# Reading an antibody interface on the thioesterase YneP

The surface this antibody Fv covers on YneP, a putative acyl-CoA thioesterase, has two main parts: a helix near the C-terminus and a loop with flanking helices earlier in the chain. The structures and all effects on binding described here are computed predictions, presumably reasonable guesses, and none has been measured.

Target sequence: MMAKERLNLPSDWHGIAFRVRYQENDPMGVVYHTNYLNWFELGRTEMIRDLGFRYRDMEAAGLLLPLIDASLSYGHPARYDDRVAIYTRITEFSKLRIDYEYKIHLLDEHDTAVGDSSSAGERPIFKRDAELPGTPLTSGSTRHVWVNKDFKPVRLDKQVPALYYALVESLQM

Starting antibody: VH: EVQLVESGGGLVQPGGSLRLSCAASEFTLSSYQMSWVRQAPGKGLEWVSVIYMDGESDYADSVKGRFTISRDSSKNTLYLQMNSLRAEDTAVYYCARTSFLIGFKYWGQGTLVTVSS VL: DIQMTQPPSPLFASVGDRVTITCRASQSLSDLRAWYQQKPGKAPKLLIYKISNLASGVPSRFSGSGSETEFTLTISSLQPDDFATYYCQQQWLSAWTFGQGTKVEIK

The predicted pose of the binder on its target:
Amino acid sequence: MMAKERLNLPSDWHGIAFRVRYQENDPMGVVYHTNYLNWFELGRTEMIRDLGFRYRDMEAAGLLLPLIDASLSYGHPARYDDRVAIYTRITEFSKLRIDYEYKIHLLDEHDTAVGDSSSAGERPIFKRDAELPGTPLTSGSTRHVWVNKDFKPVRLDKQVPALYYALVESLQM
Amino acid sequence: EVQLVESGGGLVQPGGSLRLSCAASEFTLSSYQMSWVRQAPGKGLEWVSVIYMDGESDYADSVKGRFTISRDSSKNTLYLQMNSLRAEDTAVYYCARTSFLIGFKYWGQGTLVTVSS
Amino acid sequence: DIQMTQPPSPLFASVGDRVTITCRASQSLSDLRAWYQQKPGKAPKLLIYKISNLASGVPSRFSGSGSETEFTLTISSLQPDDFATYYCQQQWLSAWTFGQGTKVEIK
Repeated sequence: MMAKERLNLPSDWHGIAFRVRYQENDPMGVVYHTNYLNWFELGRTEMIRDLGFRYRDMEAAGLLLPLIDASLSYGHPARYDDRVAIYTRITEFSKLRIDYEYKIHLLDEHDTAVGDSSSAGERPIFKRDAELPGTPLTSGSTRHVWVNKDFKPVRLDKQVPALYYALVESLQM
Repeated sequence: EVQLVESGGGLVQPGGSLRLSCAASEFTLSSYQMSWVRQAPGKGLEWVSVIYMDGESDYADSVKGRFTISRDSSKNTLYLQMNSLRAEDTAVYYCARTSFLIGFKYWGQGTLVTVSS
Repeated sequence: DIQMTQPPSPLFASVGDRVTITCRASQSLSDLRAWYQQKPGKAPKLLIYKISNLASGVPSRFSGSGSETEFTLTISSLQPDDFATYYCQQQWLSAWTFGQGTKVEIK
């Protein structure tokens, strides 16, 4: 498949795990709903890092990626000291846009299928149709556009060809 | 198994033109990024040009406007058209199957281009 | 313009030595960085990609590590087959840049 304006199928899932911190909870004793957006950011940031790219390097190259739309669907709450996994995949990819889907699952205390957020290069990839480890809690999506420092749309393949073609290459697998 | 075989090198006068070919076997050339990399005698490696899977191309500043990378899917062959050749273009020219994620994994044997009056 | 600087040639070493070659970049780079080995009359051979990943068929005595502006090829115990020229390479933005090469020679 050559580079296309959008994907035919979602990518495989990138997985990363971490432990819910005390400060992420609200007075009801569950994770405050806005913290799931922070977790989505962690998921996509670390997925891109595992491709070999840091957002600060992209910013130094004049590329920004503002979020223009977010959605969440809450099933069950996460709680302080839970071990959770964030699964992230790309659902739309083009020279102008990138969209992500997220699933947050509760992991068993001793589940080793997903590595923690500090362990680069140990993070698993799960097939797009695989059952993801853990018990589903929350899902969501985010939509983004590629822009320059003046917040004007830019083509990723012109601004940072390395990232664009690395994504094309990785998504063909 | 994957093989890349360059041809078309030779002696050419400054200002002249030459077309290099790279025949690929055991894979479909148009499904991969392909590059030309050159090495002047006794010197290091210099990337020259890439053609991406979508048909877009890029060039090193030193050859931009003078060299054109292209491919012919029916012949499974990569080309480098070199115009307005200069003495500093003298080098062994390699074709390589390239990847942003992996780098230059498969290389041909190289073909020598000598630009001399 | 991204400049990649390696130690000057030659780098003298003996069989069994631990050899390190550090490549320094003129600016912060992505992790899309690689090492190549080249012997006279031959095309380069990929050793390491994405800073620390060993290419298939490359002996485990080769390893890579790095940061934003530096990355290093290490040969843990130099073998006779390892006397060659080594090139670092980066592929960031639209520029694909090689270092000038470092020739490892017998001491």

Antibody residues carry H: for the heavy chain or L: for the light chain, while target residues have no prefix. Numbering runs sequentially along each chain, not by an antibody scheme. At the start, the heavy chain lies mainly along the helix around Y165 and E169, and the light chain covers G52, F53, R54 and D57. Each variant is built from, and compared with, the parent, meaning the best design so far.

## 1. What does H:Q33→H + L:D31→E + L:S94→A do?

The variant ranks about level with the parent, which stays. In CDR-H1, histidine rests against Y165 and hydrogen-bonds to its backbone, where glutamine only grazed it. In CDR-L3, L:A94 settles against P161. However, the longer L:E31 in CDR-L1 loses aspartate's backbone hydrogen bond with G52 and salt bridge with R54, and heavy-chain salt bridges to K95 and K158 disappear. Gains and losses may cancel.

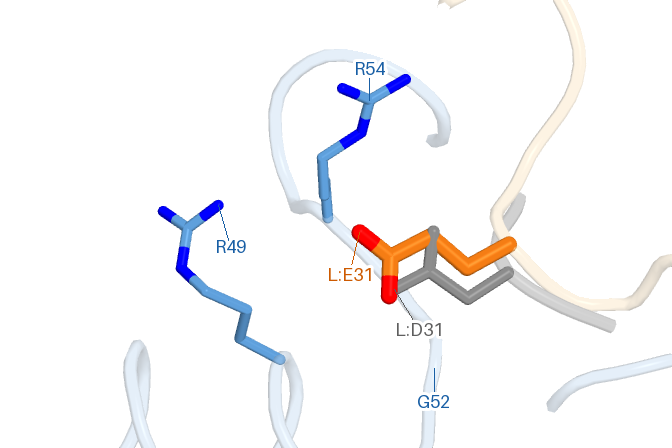
L:D31→E beside R49, G52 and R54, with the old side chain gray, the new one orange and target residues blue. Here and below, any dashes link polar atoms that lie close in one sampled model; the description keeps to bonds found in a majority of the models.

## 2. How does H:Y52→D + H:F100→P + H:L101→V + L:S30→Y fare?

It ranks far lower, with no reliable placement on the target. In the parent, H:Y52 of CDR-H2 and H:F100 of CDR-H3 both lean on Y165, H:L101 covers A166, E169 and S170, and L:S30 touches F53. The variant removes much of that nonpolar cover. Proline also lacks a backbone NH, which could cost H:100 its hydrogen bond to E169.

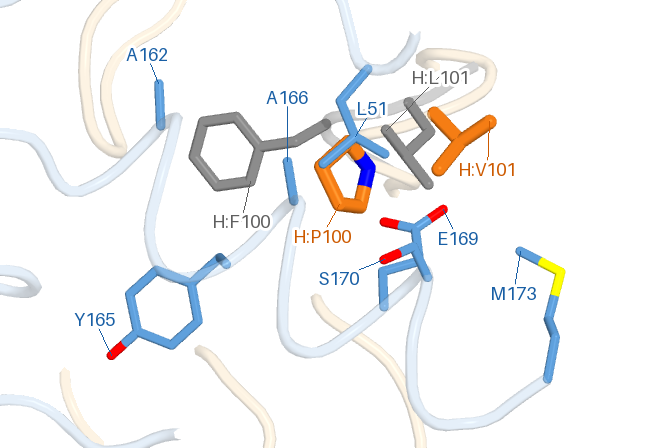
H:F100→P + H:L101→V near Y165, A166, E169 and S170, with the variant laid onto the parent's pose.

## 3. What follows from H:S99→F + H:F100→Y + H:L101→Y?

Binding is predicted to weaken sharply, and no convincing complex forms. These neighboring CDR-H3 residues all contact E169 in the parent. Phenylalanine cannot supply the hydrogen bond from H:S99, and a run of aromatic rings may crowd the helix, though the substitutions cannot be judged separately.

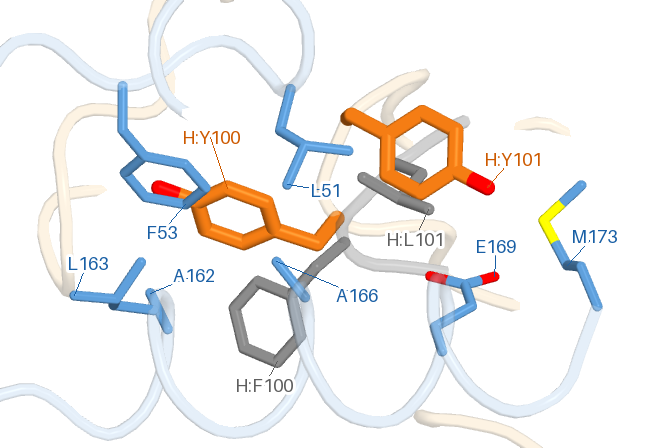
H:F100→Y + H:L101→Y near L51, A162, A166 and E169.

## 4. Where does H:S30→N + H:S99→D + L:K50→L rank?

It ranks far below the parent and has no dependable pose. H:S30 had no lasting target contact. Aspartate at H:99 would put a negative charge beside E169, and leucine in CDR-L2 cannot reproduce a lysine side-chain hydrogen bond to the D50 backbone. Either change could contribute.

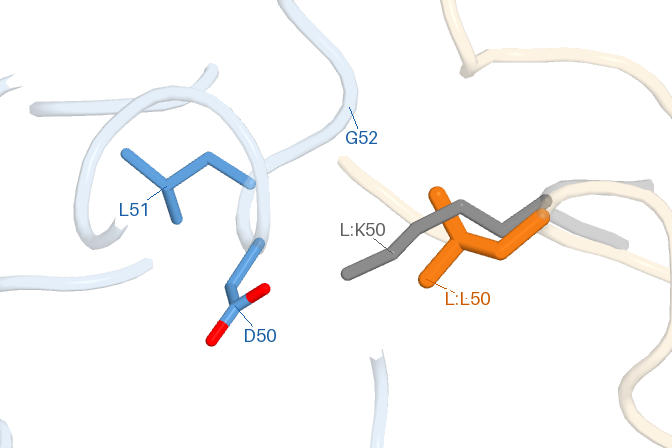
L:K50→L near D50, L51 and G52, with the variant laid onto the parent's pose.

## 5. What happens with H:D54→N + H:D58→Q + L:L32→I + L:L93→I?

The substitutions are predicted to impair binding. Neutral H:N54 loses the K95 salt bridge but reaches the D157 backbone, while H:58 stays out of contact. L:I32 gives up leucine's contact with F53, and L:I93 loses the close fit to V160 and backbone hydrogen bond with A162. The pose shifts, drawing H:F100 off Y165. Isoleucine branches nearer the backbone than leucine, which may disturb the fit.

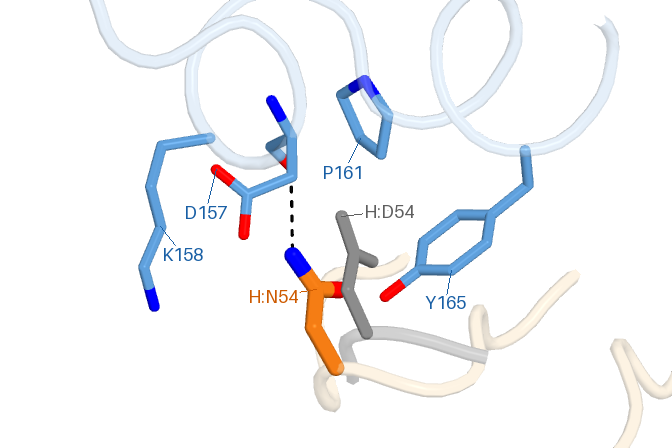
H:D54→N near D157, K158, P161 and Y165, with the parent laid onto the new pose.

## 6. What comes of H:Y52→L + H:S99→F + H:L101→R + L:S28→T?

The ranking falls steeply, and the antibody's position becomes uncertain. The variant removes an aromatic partner of Y165 and the H:S99 hydroxyl that bonds to E169, and places a bulky charge where leucine covered A166. Threonine could in principle keep the L:S28 hydrogen bond to D57, so the heavy-chain changes seem likelier causes.

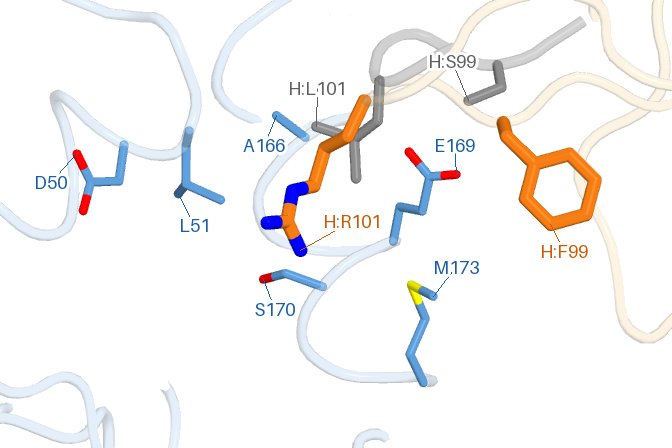
H:L101→R + H:S99→F near L51, A166, E169 and S170.

## 7. What is the effect of H:F100→L + H:L101→K + L:L29→H?

Predicted binding is essentially unchanged, and the parent stays. H:L100 keeps phenylalanine's contacts with A162, Y165 and A166 and its backbone hydrogen bond to E169, so a ring appears optional here. H:K101 only brushes E169, and L:H29 loses the backbone hydrogen bond to R54. New contacts from L:S28 to R54 and L:W92 to A61 may compensate.

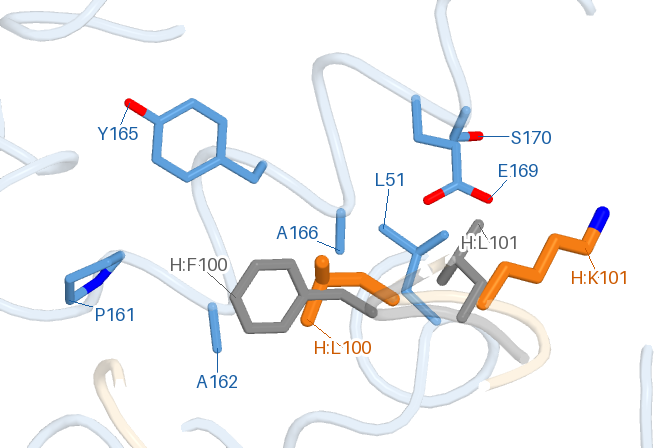
H:F100→L + H:L101→K near A162, Y165, A166 and E169.

## 8. How does H:Q33→F + H:M53→I + H:F100→Y compare?

This variant ranks higher and becomes the parent. H:F33 lies against Y165 and E169, which glutamine hardly reached, while H:Y100 preserves phenylalanine's contacts. H:I53 loses methionine's contacts with V168 and Q172, and the salt bridges to K95 and K158 go too. Added aromatic cover on the helix is a plausible benefit, although no substitution is tested alone. Tyrosine at H:100 was also in variant 3, whose fall therefore probably reflects its other changes.

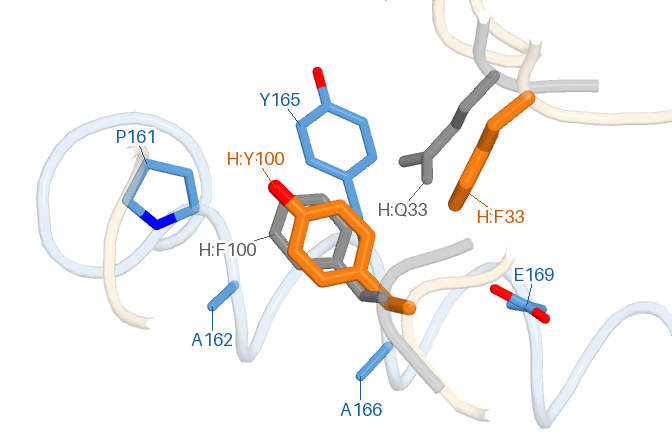
H:F100→Y + H:Q33→F near A162, Y165, A166 and E169.

## 9. What does H:Y52→F + H:S99→A + L:L32→T change?

A large loss of binding is predicted, with no trustworthy pose. The heavy-chain substitutions each remove just a hydroxyl, but the one on H:S99 bonded to E169. Threonine at L:32 offers F53 less nonpolar surface than leucine. Since alanine adds no bulk, crowding alone seems unlikely to explain the poor showing of variants that replace H:S99.

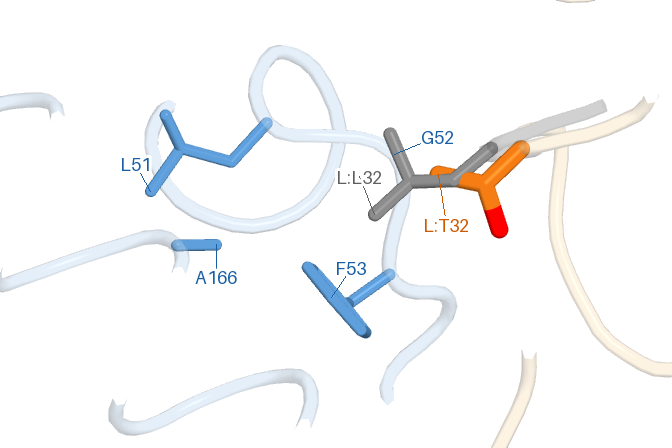
L:L32→T near L51, G52, F53 and A166.

## 10. Where does H:D54→P + H:L101→S + L:L32→Q + L:W92→R land?

It ranks much lower, and no clear binding arrangement emerges. In the parent, L:L32 and L:W92 both rest against F53, with the CDR-L3 tryptophan also spanning D57 and V160. Polar replacements probably suit this largely nonpolar patch poorly. Serine also shrinks H:101, and proline removes the H:D54 side chain beside Y165.

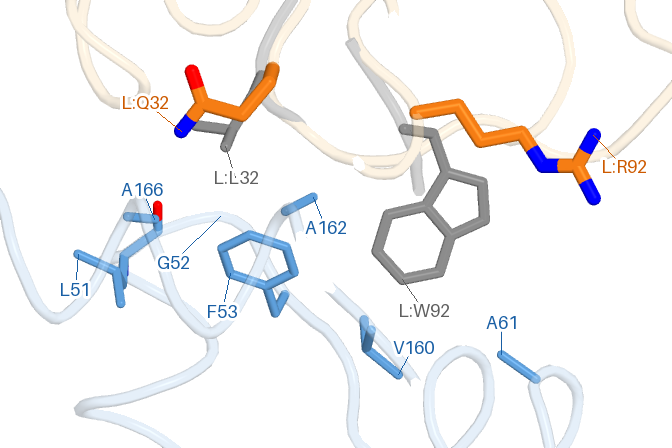
L:W92→R + L:L32→Q near F53, A61 and V160, with the variant laid onto the parent's pose.

## 11. What results from H:Y100→H + L:S30→D + L:D31→S?

Binding is predicted to weaken. H:H100 retains tyrosine's contacts, though with a smaller, more polar ring. Moving the aspartate from L:31 to L:30 preserves a salt bridge with R54, but L:30 leaves F53 and L:S31 loses the backbone hydrogen bond with G52. L:S28 also releases D57, and L:W92 leaves V160. Charge pairing apparently does not make up for a looser fit.

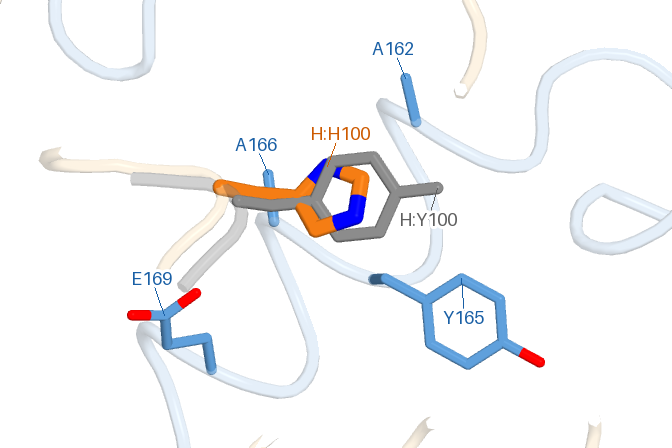
H:Y100→H near A162, Y165, A166 and E169.

## 12. How does H:Y52→L + H:E56→L + L:S30→N + L:D31→W perform?

The variant ranks far lower. H:L52 still touches Y165, while H:56 loses what was only a glancing contact. L:W31 keeps the G52 backbone hydrogen bond and reaches F53 but gives up the R54 salt bridge. L:N30 only skims the target, and hydrogen bonds from L:S28 to D57 and L:L29 to R54 vanish. A poorer CDR-L1 fit and the missing tyrosine may both matter.

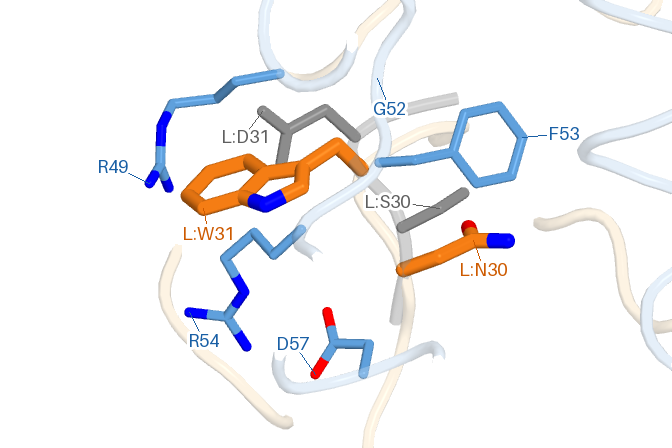
L:D31→W + L:S30→N near G52, F53, R54 and D57.

## 13. What about H:S99→R + H:L101→Y + L:S28→H?

These substitutions are predicted to impair binding severely, leaving no credible pose. They replace the serines that hydrogen-bond to E169 and D57 with larger residues and put a ring where leucine fitted between L51 and the helix. Arginine could complement E169 in charge, but may be too long for a position that serine fills.

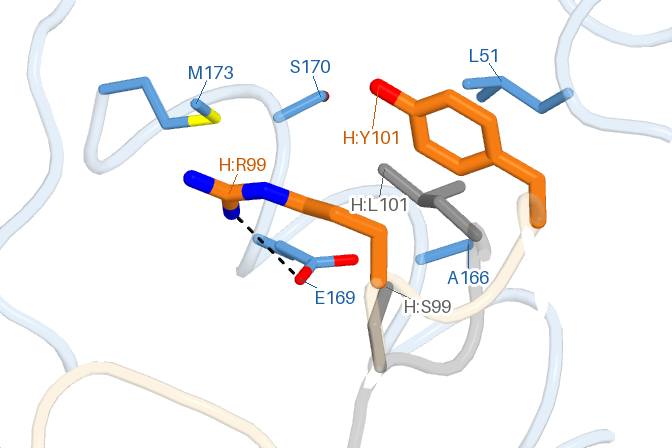
H:L101→Y + H:S99→R near L51, A166, E169 and S170.

## 14. What is the outcome of H:F33→L + H:Y52→F + H:L101→N?

It falls far below the parent in rank. H:L33 keeps Y165 but loses E169, and H:F52 still touches Y165. H:N101 gains hydrogen bonds to E169 and the A166 backbone while giving up L51 and S170. Elsewhere, hydrogen bonds from H:D54 to Y165 and L:S28 to D57 are lost. New polar contacts may not repay the lost cover, but the contacts do not fully explain so large a drop.

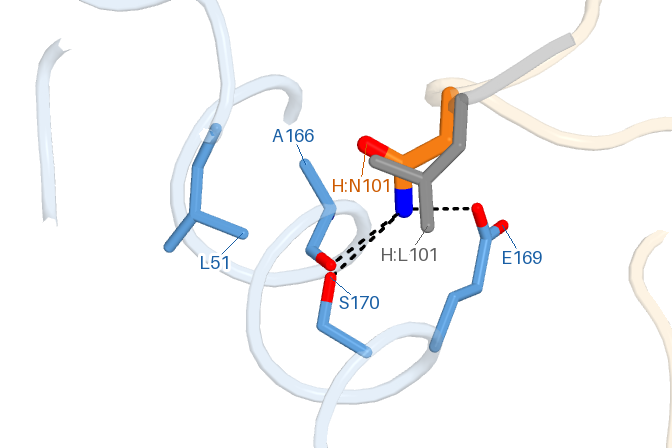
H:L101→N near L51, A166, E169 and S170.

## 15. What does L:L29→V + L:D31→L + L:S52→T + L:L93→D bring?

The variant is predicted to strengthen binding and becomes the parent. L:L31 keeps the G52 backbone hydrogen bond and trades the R54 salt bridge for close contact with that residue, whose long side chain is partly nonpolar. L:V29 and L:D93 lose their backbone hydrogen bonds to R54 and A162, and L:52 remains out of contact. The unchanged L:S30 leaves F53 and now hydrogen-bonds to D57 and the backbones of G52 and R54. This resettling of CDR-L1 may explain the gain.

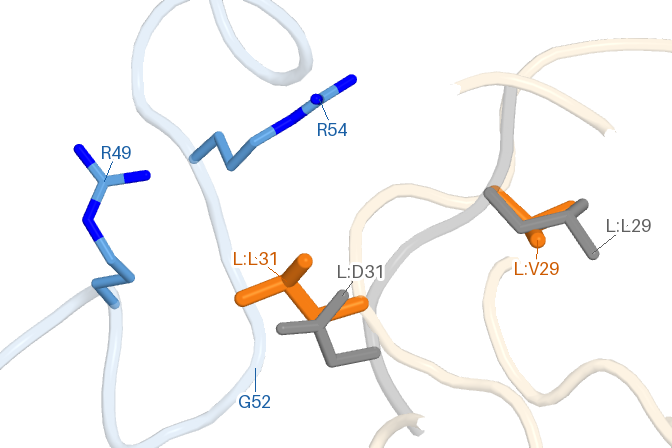
L:D31→L + L:L29→V near R49, G52 and R54.

## 16. How does H:E56→I + L:R33→L + L:Q91→M turn out?

It ranks higher, so these substitutions are kept. H:I56 only grazes Y165, L:L33 makes no lasting target contact, and L:M91 brushes A162 as glutamine did. H:D54 regains its hydrogen bond to Y165, while H:L101 slips off A166. The new side chains' contacts explain little, so any benefit may come indirectly through loop shape.

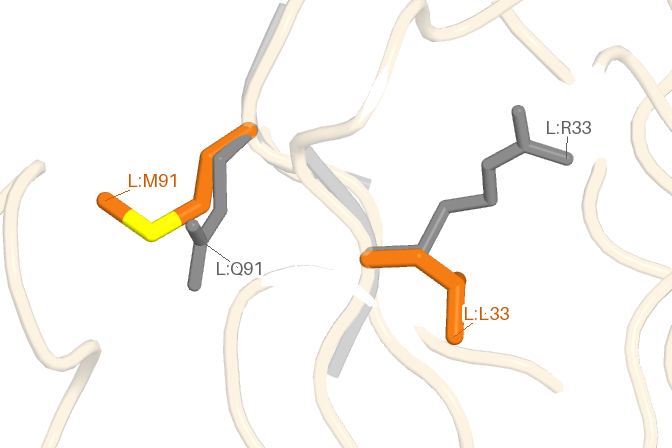
L:Q91→M + L:R33→L, with no target residue close enough to be drawn.

## Which design ranks highest overall?

Variant 16 does, carrying forward the substitutions of variants 8 and 15 along with its own. It ranks far higher than the starting antibody, and its interface is predicted with confidence.

Final antibody: VH: EVQLVESGGGLVQPGGSLRLSCAASEFTLSSYFMSWVRQAPGKGLEWVSVIYIDGISDYADSVKGRFTISRDSSKNTLYLQMNSLRAEDTAVYYCARTSYLIGFKYWGQGTLVTVSS VL: DIQMTQPPSPLFASVGDRVTITCRASQSVSLLLAWYQQKPGKAPKLLIYKITNLASGVPSRFSGSGSETEFTLTISSLQPDDFATYYCQQMWDSAWTFGQGTKVEIK

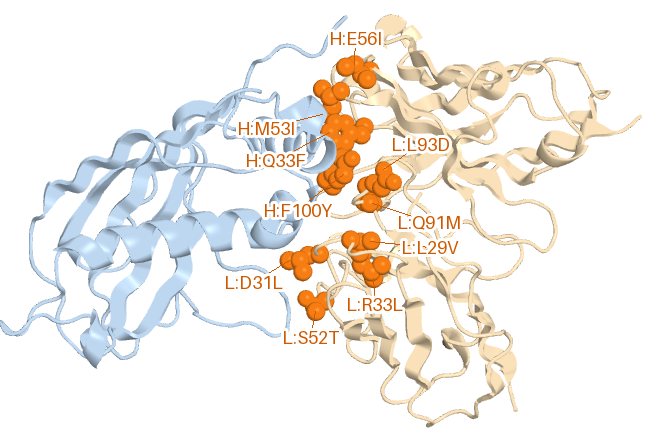
The whole final complex, with the target pale blue, the antibody pale orange and side chains that differ from the start as orange spheres.

## What does this target want from a binder?

Along the C-terminal helix, the predictions favor aromatic cover of Y165 by H:F33, H:Y52 and H:Y100, with hydrogen bonds to E169 from H:S99 and the H:100 backbone. Every variant replacing H:Y52 or H:S99 ranks far lower, although always alongside other substitutions. H:100 appears to tolerate phenylalanine, tyrosine or leucine. Leucine is the best-supported choice at H:101, where lysine is the only replacement seen without a drop.

Around G52 to D57, they favor small hydrogen-bonding serines at L:28 and L:30, leucine at L:31 with its backbone bonded to G52, and nonpolar L:L32 and L:W92 against F53. L:K50 and the framework residue L:E68 supply charge partners for E122, R54 and R56.

The predictions argue against bulk or charge at H:99, proline at H:100, and polar replacements facing F53 at L:32 or L:92. Salt bridges from H:54, H:56 and L:31 appear dispensable, so the predictions favor a close fit and well-placed hydrogen bonds over preserving every charge pair.